A tyrosine on one helix of the target, a VRR-NUC domain-containing protein from Bacillota, marks this site: it sits beside a phenylalanine, and both chains of the starting antibody Fv reach it.

Target sequence: MGKEKVFENKVKSFLKMNDAYFFKYWGGGNFTKAGVPDIIACIKGRFMGIEIKGPNGKPTELQIHNLKKIDDAGGYGILLYPKDFKIFMNLIHSITTPYRYGHSEDDIFYQGMEEEMYKVLKGVWFHDG

Starting Fv: VH: EVQLVESGGGLVQPGGSLRLSCAASGFDISSYVTHWVRQAPGKGLEWVARILPKKGLTRYADSVKGRFTISADTSKNTAYLQMNSLRAEDTAVYYCSRPQLYGFYFLAVWGQGTLVTVSS VL: DIQMTQSPSSLSASVGDRVTITCRASQDVYHRLAWYQQKPGKAPKLLIYSGYIDDSGVPSRFSGSRSGTDFTLTISSLQPEDFATYYCQQSYSSPWTFGQGTKVEIK

Predicted complex (target, then binder):
């Protein structure tokens, strides 16, 4: 089993443990979009497209385009390498923790850190200035 | 190398003031939450305050609210804790700390601590 | 404020023993709990956060678990360098609070 597939299985297991609704996108039909992220997920009402890469994998231009479209629409367009799994885990745990429990100042801190974690998970394709 | 170094501790009389510094190197403090945590001699850990400079957000423990002010000077890459109206119970080693990269809620990097003694 | 209650306050054990330290939160803190190790005269060191071991040099003999508001730190085979005080800490709600500490002494 290749390193990318091993990592993908780890990500799926983690998503399952956190009660995410997700599926692997299959793009074999006439009406399917090309370059759609490997995993499409909904977690506490947040839409997420996750492109899984092995340690040295490179995304195609079409994959990058689709991640940008997800981000533009208000979702999470994530390019995920094994080195970033801890950051991804922290993001998911932050999303699934109900920190809006009457503590609005804490929510602002948590939201600010979620933004920073997501910037890393966007990768180099969000370097537009 | 990521590092935090506290300074400014010392002996001060009750009612006095003291300013602690937390000099950061190896990272930019503007993008991280900086925390102060204290430990009275022979006692456990007590969270004191935190600042997220990028958002201008601060929070304080009730025991220090109104007396202590946390701040940051991003041009000097340094956070500060201004301590006013000091009391004997403020005697402690003061640590500054930072979470792991993009973790908010756990303290991965710690300084060596600086001792504050409030005594007549 | 969320109170974190550790037990025991101290314990003595022999090298090779299995050691268990418990931390109870006064209300749900979800995954926002960390464990720290502190040796005399040193700053605390992060061991475990959100039920996971920090990969940066923490030995595999340390593990954490959660059951509701009860959190457990386990040292599967105590080593001489594990003599220290251990603290749990919640970061769900301000003010962040620590447990009172558990001192582990080697016989």
């Amino acid at each position: 089993m290749g390193k990318e597939k091993v990592f993908e299985n780890k990500v799926k297991s983690f998503l399952k443990m956190n009660d995410a609704y997700f599926f692997k996108y299959w793009g074999g039909g006439n009406f399917t979009k090309a370059g759609v992220p490997d995993i499409i997920a909904c977690i506490k009402g947040r839409f997420m497209g996750i492109e899984i890469k092995g340690p040295n994998g490179k995304p195609t231009e079409l994959q990058i385009h689709n991640l940008k479209k997800i981000d533009d629409a208000g979702g999470y367009g994530i390019l995920l390498y094994p080195k970033d799994f801890k950051i991804f885990m922290n993001l998911i745990h932050s999303i699934t923790t109900p920190y809006r429990y009457g503590h609005s100042e804490d929510d602002i801190f948590y939201q600010g850190m979620e933004e920073e974690m997501y910037k890393v998970l966007k990768g180099v394709w969000f370097h537009d200035g | 190398e990521v590092q935090l170094v506290e300074s400014g501790g010392g002996l001060v009389q009750p009612g006095g003031s003291l300013r602690l510094s937390c000099a950061a190197s190896g990272f930019d403090i503007s993008s991280y939450v900086t925390h102060w945590v204290r430990q009275a001699p022979g006692k456990g850990l007590e969270w004191v305050a935190r600042i997220l400079p990028k958002k201008g957000l601060t929070r304080y423990a009730d025991s220090v609210k109104g007396r202590f002010t946390i701040s940051a000077d991003t041009s000097k890459n340094t956070a500060y804790l201004q301590m006013n109206s000091l009391r004997a119970e403020d005697t402690a080693v003061y640590y500054c700390s930072r979470p792991q990269l993009y973790g908010f809620y756990f303290l991965a990097v710690w300084g060596q601590g600086t001792l504050v003694t409030v005594s007549s | 404020d969320i109170q974190m209650t550790q037990s025991p306050s101290s314990l003595s054990a022999s090298v090779g023993d299995r050691v268990t330290i418990t931390c109870r939160a006064s209300q749900d803190v979800y995954h926002r709990l960390a464990w720290y190790q502190q040796k005399p005269g040193k700053a605390p060191k992060l061991l475990i956060y959100s039920g996971y071991i920090d990969d940066s040099g923490v030995p595999s003999r340390f593990s954490g678990s959660r059951s509701g508001t009860d959190f457990t730190l386990t040292i599967s085979s105590l080593q001489p360098e594990d003599f220290a005080t251990y603290y749990c800490q919640q970061s769900y709600s301000s003010p962040w609070t620590f447990g009172q500490g558990t001192k582990v002494e080697i016989k």

Antibody residues carry HC or LC for the heavy or light chain, and unprefixed residues are the target's. Numbering runs sequentially along each chain. Every structure and effect here is computed, and none has been confirmed by experiment.

That aromatic pair is F109 and Y110. At the start, the heavy chain surrounds F109 with nonpolar side chains and forms salt bridges to E105, D106, E115 and E116. The light chain hydrogen-bonds to Y110 and covers the helix bearing K86, M89 and H93, along with the loop at T97 and P98. Each mutant is built on and compared with the reference, the best design so far.

## HC position 57

In the HC L57→V mutant, the predicted interaction with the target is preserved. Valine at this CDR-H2 position lies against I108 and F109 as leucine does, so the shorter side chain apparently suffices. Nearby, HC K55 trades its E115 salt bridge for hydrogen bonds to the I108 and Q111 backbone. The starting design remains the reference.

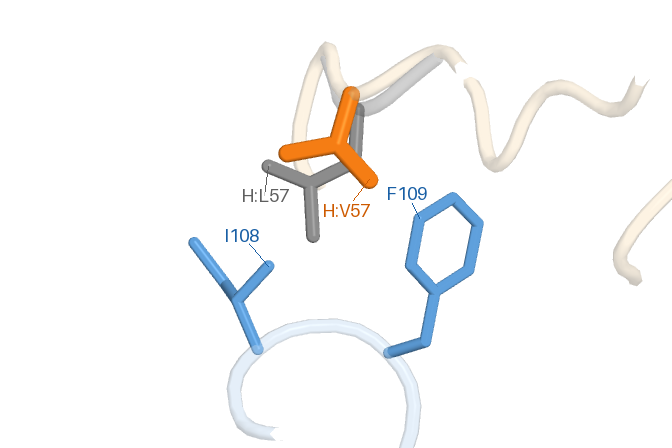
HC L57→V beside I108 and F109, with the old side chain gray, the new one orange and target residues blue. The close-ups each come from a single predicted structure, whose polar contacts are dashed; the discussion ignores those that don't recur across predictions.

## HC position 50

For HC R50→Y, the computed effect on binding is an increase. The CDR-H2 arginine forms a salt bridge with D106 and leans on F109, while tyrosine makes a neutral hydrogen bond to D106. Across the interface, LC Y52 gains a hydrogen bond to H93 and the LC D54 backbone gains one to K86, although HC K55 loses E115. The benefit may therefore come from how the whole Fv settles. This mutant becomes the reference.

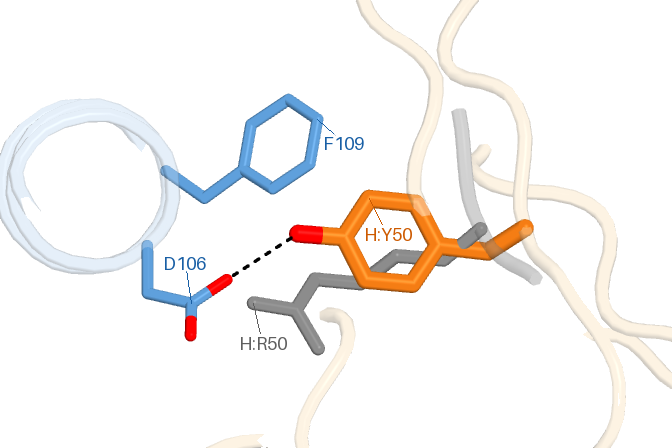
HC R50→Y with D106 and F109.

## LC position 52

Relative to the reference, LC Y52→V makes the modelled interaction weaker. The CDR-L2 tyrosine both rests against H93 and hydrogen-bonds to it. The mutant has no reliable pose, but valine lacks the hydroxyl and probably the reach for those contacts. Tyrosine stays.

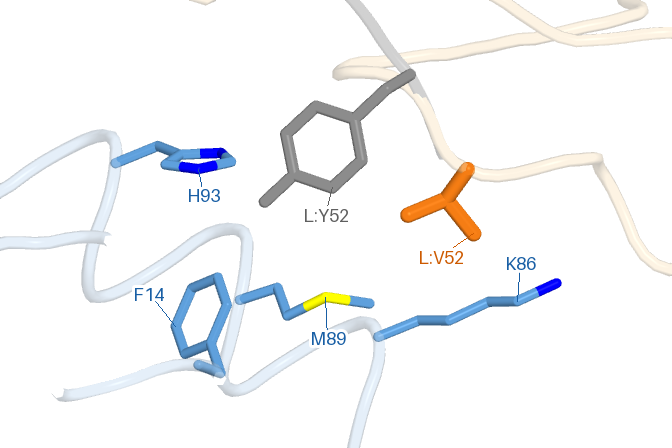
LC Y52→V laid onto the reference pose, near F14, K86, M89 and H93.

## HC position 103

With HC G103→Y in place, predicted binding falls sharply. This CDR-H3 glycine only grazes M113, and the mutant cannot be placed with confidence. There may be no room for a ring, or the loop may need a backbone shape that glycine allows. The change is dropped.

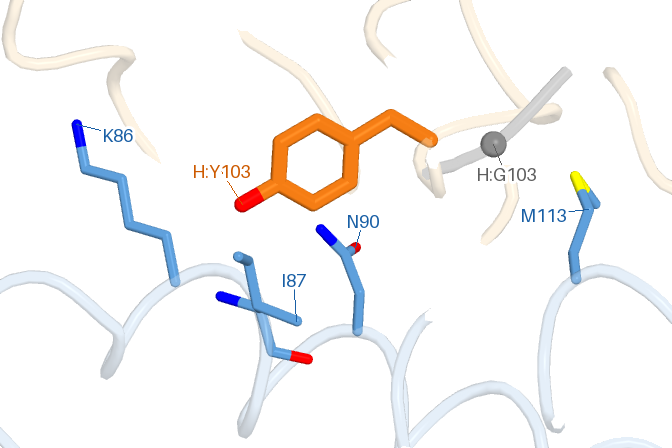
HC G103→Y laid onto the reference pose, among K86, I87, N90 and M113.

## LC position 91

In the LC S91→I mutant, the computed interaction is weakened. This CDR-L3 serine hydrogen-bonds to Y110 through its backbone. Isoleucine could in principle do the same, so its branched bulk may be disturbing the loop, though there is no dependable pose to check. Serine is kept.

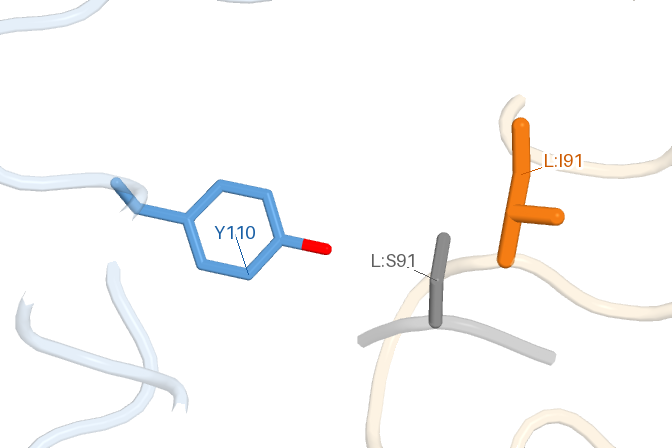
LC S91→I next to Y110.

## LC positions 92 and 94

For LC Y92→L + LC S94→G, the predicted effect on binding is essentially nil. In CDR-L3, the tyrosine's packing against T97 and R100 gives way to a hydrogen bond from the leucine backbone to Y110. Glycine, like the serine before it, only brushes D106. Loss and gain may cancel, and the reference stands.

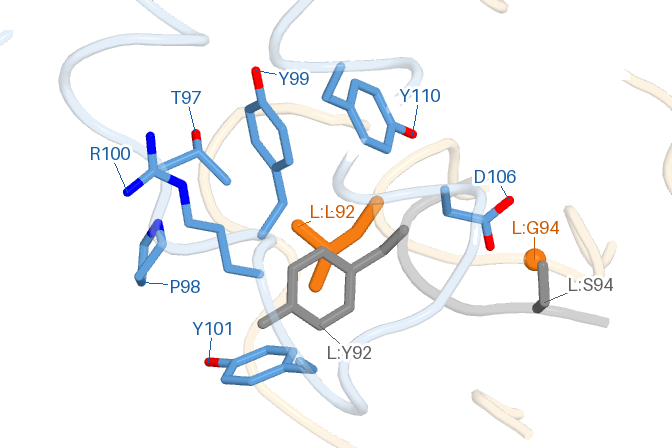
LC Y92→L + LC S94→G by the T97 to Y101 stretch, D106 and Y110.

## LC positions 32 and 94

Against the reference, LC R32→S + LC S94→K makes the modelled interaction neither stronger nor weaker. The CDR-L1 arginine lies along T97 and Y110, whereas serine hydrogen-bonds to R100, and LC Y30 also loses T97. The new lysine adds a salt bridge to D106, which may offset the lost packing. Neither change is carried forward.

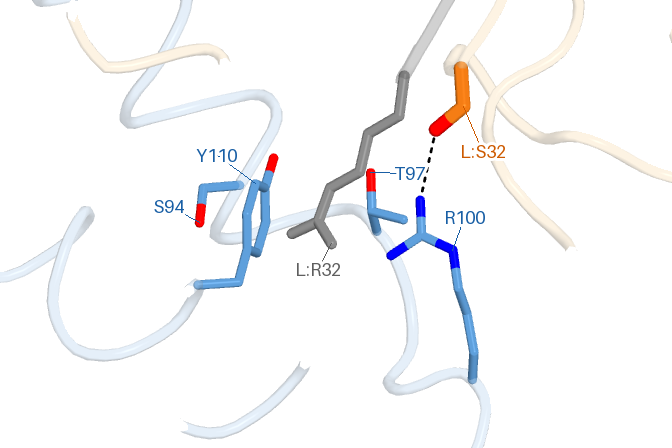
LC R32→S with S94, T97, R100 and Y110 of the target.

## HC positions 104 and 105

With HC F104→D + HC Y105→R in place, expected binding drops steeply. In the reference, HC F104 sits against F109 and Y110, while HC Y105 touches Y110 and hydrogen-bonds to the target's S94. No trustworthy pose emerges for the mutant. Burying charges against this aromatic patch is probably costly, but the two CDR-H3 changes cannot be separated, and both are discarded.

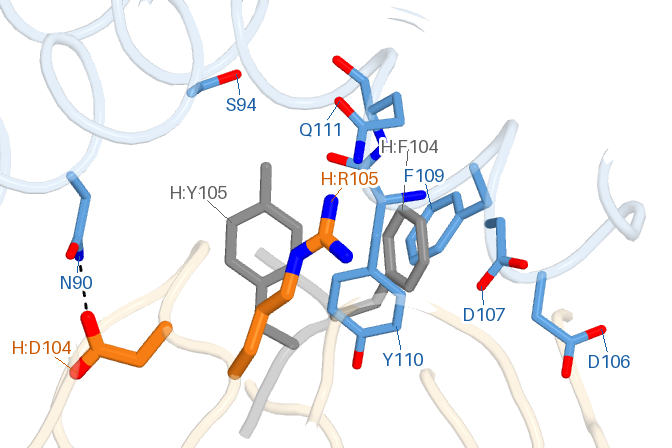
HC F104→D + HC Y105→R near N90, S94, D106, F109 and Y110 of the target.

## LC position 49

In the LC Y49→A mutant, the predicted interaction is greatly weakened. This framework tyrosine only skims K86 and N90, and the mutant's placement is uncertain, so the contacts do not explain so large a loss. The ring may support the neighbouring loops. It stays.

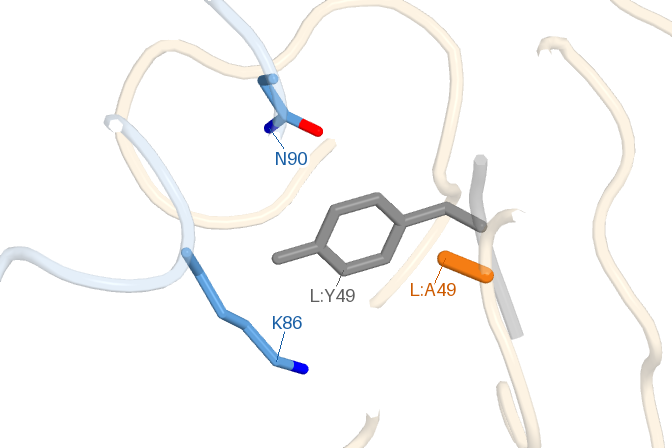
LC Y49→A with K86 and N90.

## HC positions 50 and 104

For HC Y50→R + HC F104→Y, the computed effect on binding is a decrease. The first change removes the tyrosine that bonds to D106, and the second adds a hydroxyl to the ring facing F109 and Y110. The new contacts are unresolved. Undoing the earlier gain could account for the loss by itself, so this says little about the hydroxyl. The reference holds.

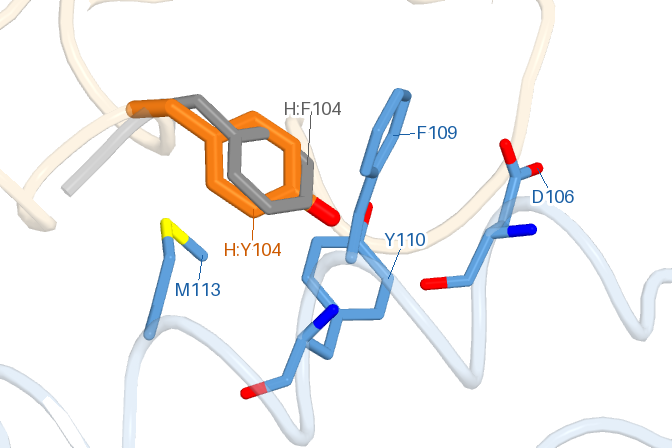
HC F104→Y laid onto the reference pose, with D106, F109, Y110 and M113.

## HC position 57 and LC position 32

Compared with the reference, HC L57→M + LC R32→L makes the modelled interaction weaker. HC L57 contacts F109 and LC R32 contacts T97 and Y110, but the mutant finds no convincing pose. Both positions have accepted smaller residues in other mutants, so the trouble may be the particular shape of methionine or the loss of polarity with leucine. Neither is kept.

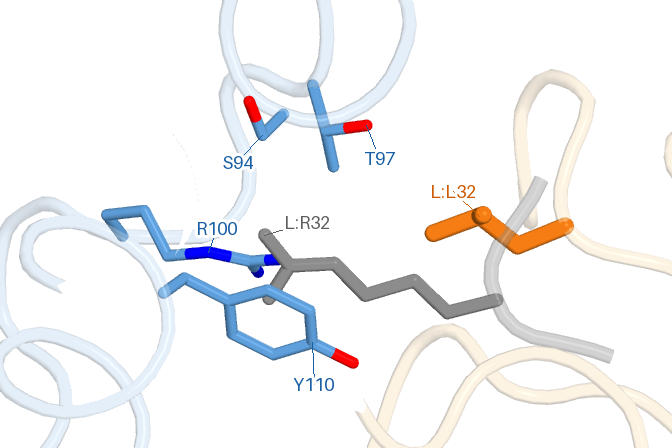
LC R32→L with S94, T97, R100 and Y110 of the target.

## LC positions 30 and 50

With LC Y30→M + LC S50→N in place, predicted binding falls. The CDR-L1 tyrosine covers T97 and P98, and the CDR-L2 serine hydrogen-bonds to N90. Aromatic rings stack well on proline, and asparagine may be too long for the serine's bond. Either could matter, and the mutant's pose is too doubtful to decide. The reference is unchanged.

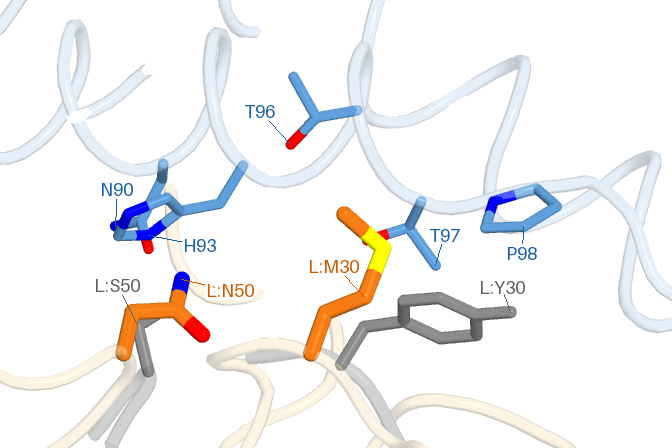
LC Y30→M + LC S50→N laid onto the reference pose, near N90, H93, T97 and P98.

## HC positions 104 and 106

In the HC F104→D + HC F106→V mutant, the computed interaction is weakened. Aspartate again replaces the ring that meets F109 and Y110, while HC F106 has only a glancing contact with N90. A charge on the nonpolar patch is the likelier culprit, but there is no secure pose, and valine could also alter the loop. Both phenylalanines remain.

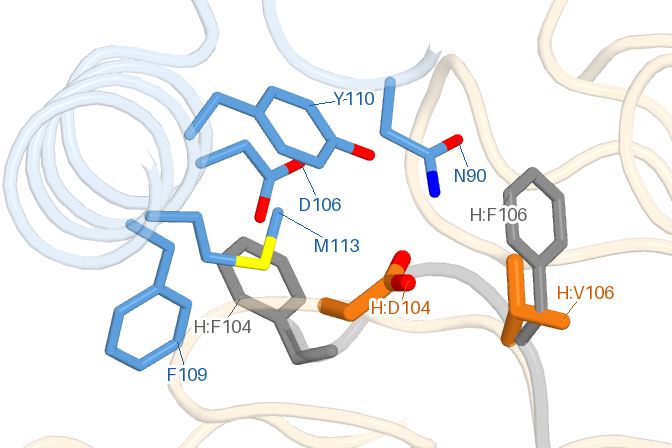
HC F104→D + HC F106→V laid onto the reference pose, with N90, F109, Y110 and M113.

## HC position 104

For HC F104→P, the predicted effect on binding is a decrease. Packing against F109 and Y110 dwindles to faint contact with F109 and M113. Elsewhere, HC Y102 leaves M117 and CDR-L2 loses contacts with M89 and K86, while new ones form at E105 and F14. This change isolates the position and suggests that the large ring matters, though proline may also distort the backbone. Phenylalanine is retained.

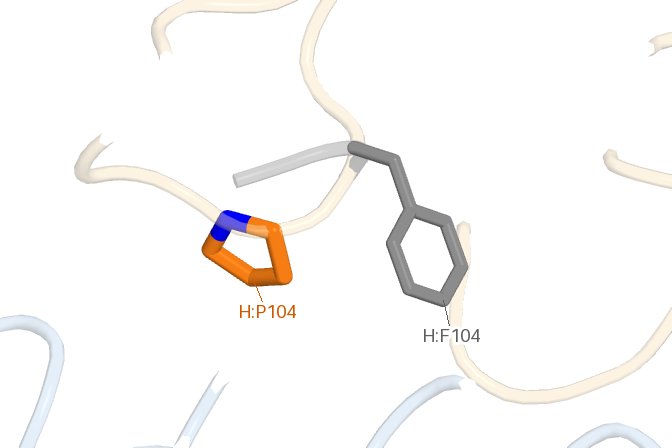
HC F104→P, with the reference laid onto the new pose and no target residue close enough to draw.

## LC positions 55 and 93

Relative to the reference, LC D55→E + LC S93→G makes the modelled interaction much stronger. Their own contacts hardly explain it. In CDR-L2, aspartate grazes K86 and glutamate has no steady partner. In CDR-L3, serine brushes R100 and glycine adds only light touches on D106 and Y110.

Around them, the LC S94 backbone gains a hydrogen bond to R100, and HC F104 moves from Y110 to I87 and N90. HC Y50 loses its bond to D106, and HC Y102 loses M117. Glycine may let the loop relax and the Fv reseat, but neither change is tested alone. Both enter the reference.

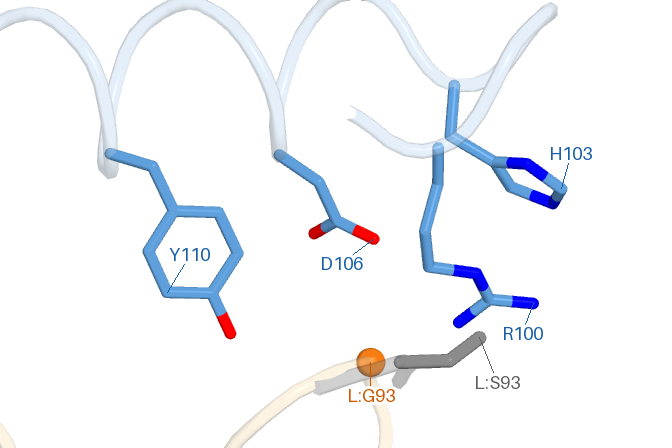
LC S93→G with R100, H103, D106 and Y110.

## HC position 102

With HC Y102→H in place, predicted binding rises. The CDR-H3 tyrosine presses against E116, whereas histidine only skirts E116, M117 and V120, and HC L52 gains packing against M113. The smaller ring may let the heavy chain sit better on this helix. The change is kept.

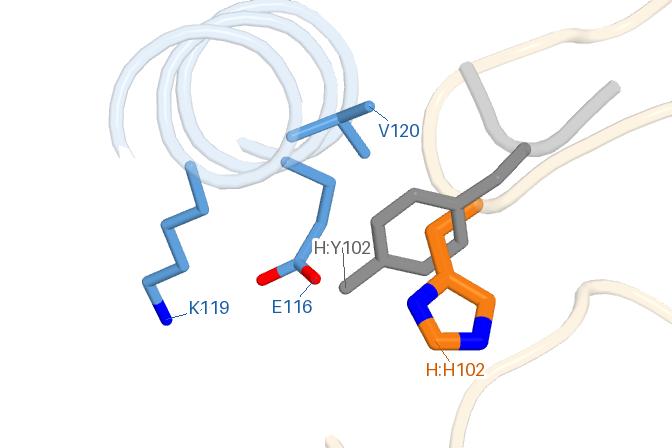
HC Y102→H beside E116, K119 and V120.

## What this target wants

The best design carries HC R50→Y + HC Y102→H + LC D55→E + LC S93→G. It is predicted to bind far better than the start, with moderate confidence in the modelled interface.

Final Fv: VH: EVQLVESGGGLVQPGGSLRLSCAASGFDISSYVTHWVRQAPGKGLEWVAYILPKKGLTRYADSVKGRFTISADTSKNTAYLQMNSLRAEDTAVYYCSRPQLHGFYFLAVWGQGTLVTVSS VL: DIQMTQSPSSLSASVGDRVTITCRASQDVYHRLAWYQQKPGKAPKLLIYSGYIDESGVPSRFSGSRSGTDFTLTISSLQPEDFATYYCQQSYGSPWTFGQGTKVEIK

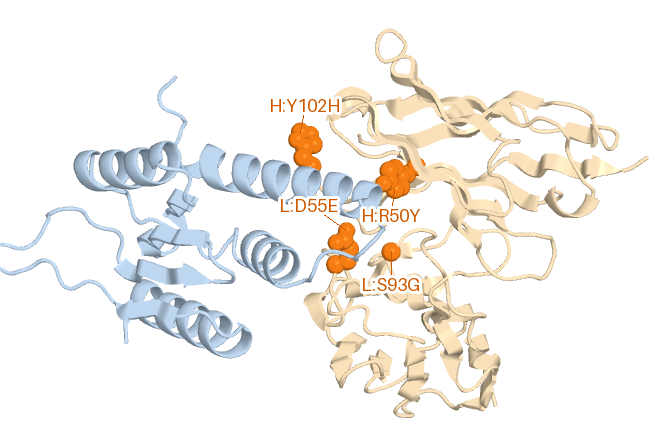
The final complex, with the target pale blue, the Fv pale orange and the side chains that differ from the start as orange spheres.

The predictions favor an aromatic, nonpolar centre. HC Y105 and LC W96 cover F109 and Y110, while HC V33, HC Y50 and HC L57 close around F109. HC F104 ends up against I87, N90 and M117. At the acidic rim, basic side chains fit: HC K54, HC K55 and HC R59 pair with E116, E115, E105 and D106.

On the light chain, the models favor tyrosine at LC 52 for H93 and at LC 49, despite its sparse contacts. They also retain a ring at LC 30 over P98 and a small hydrogen-bonding residue at LC 50 for N90. CDR-L3 makes many of its bonds through the backbone, and small residues appear to suit LC 91 and LC 93, the latter tested only alongside glutamate at LC 55. In CDR-H3, histidine is preferred to tyrosine at HC 102.

The predictions argue against bulk at HC 103 or LC 91, against stripping the rings from LC 49 or LC 52, and against proline at HC 104. Charged residues at HC 104 and HC 105 also look unfavorable, although they appear only in paired changes.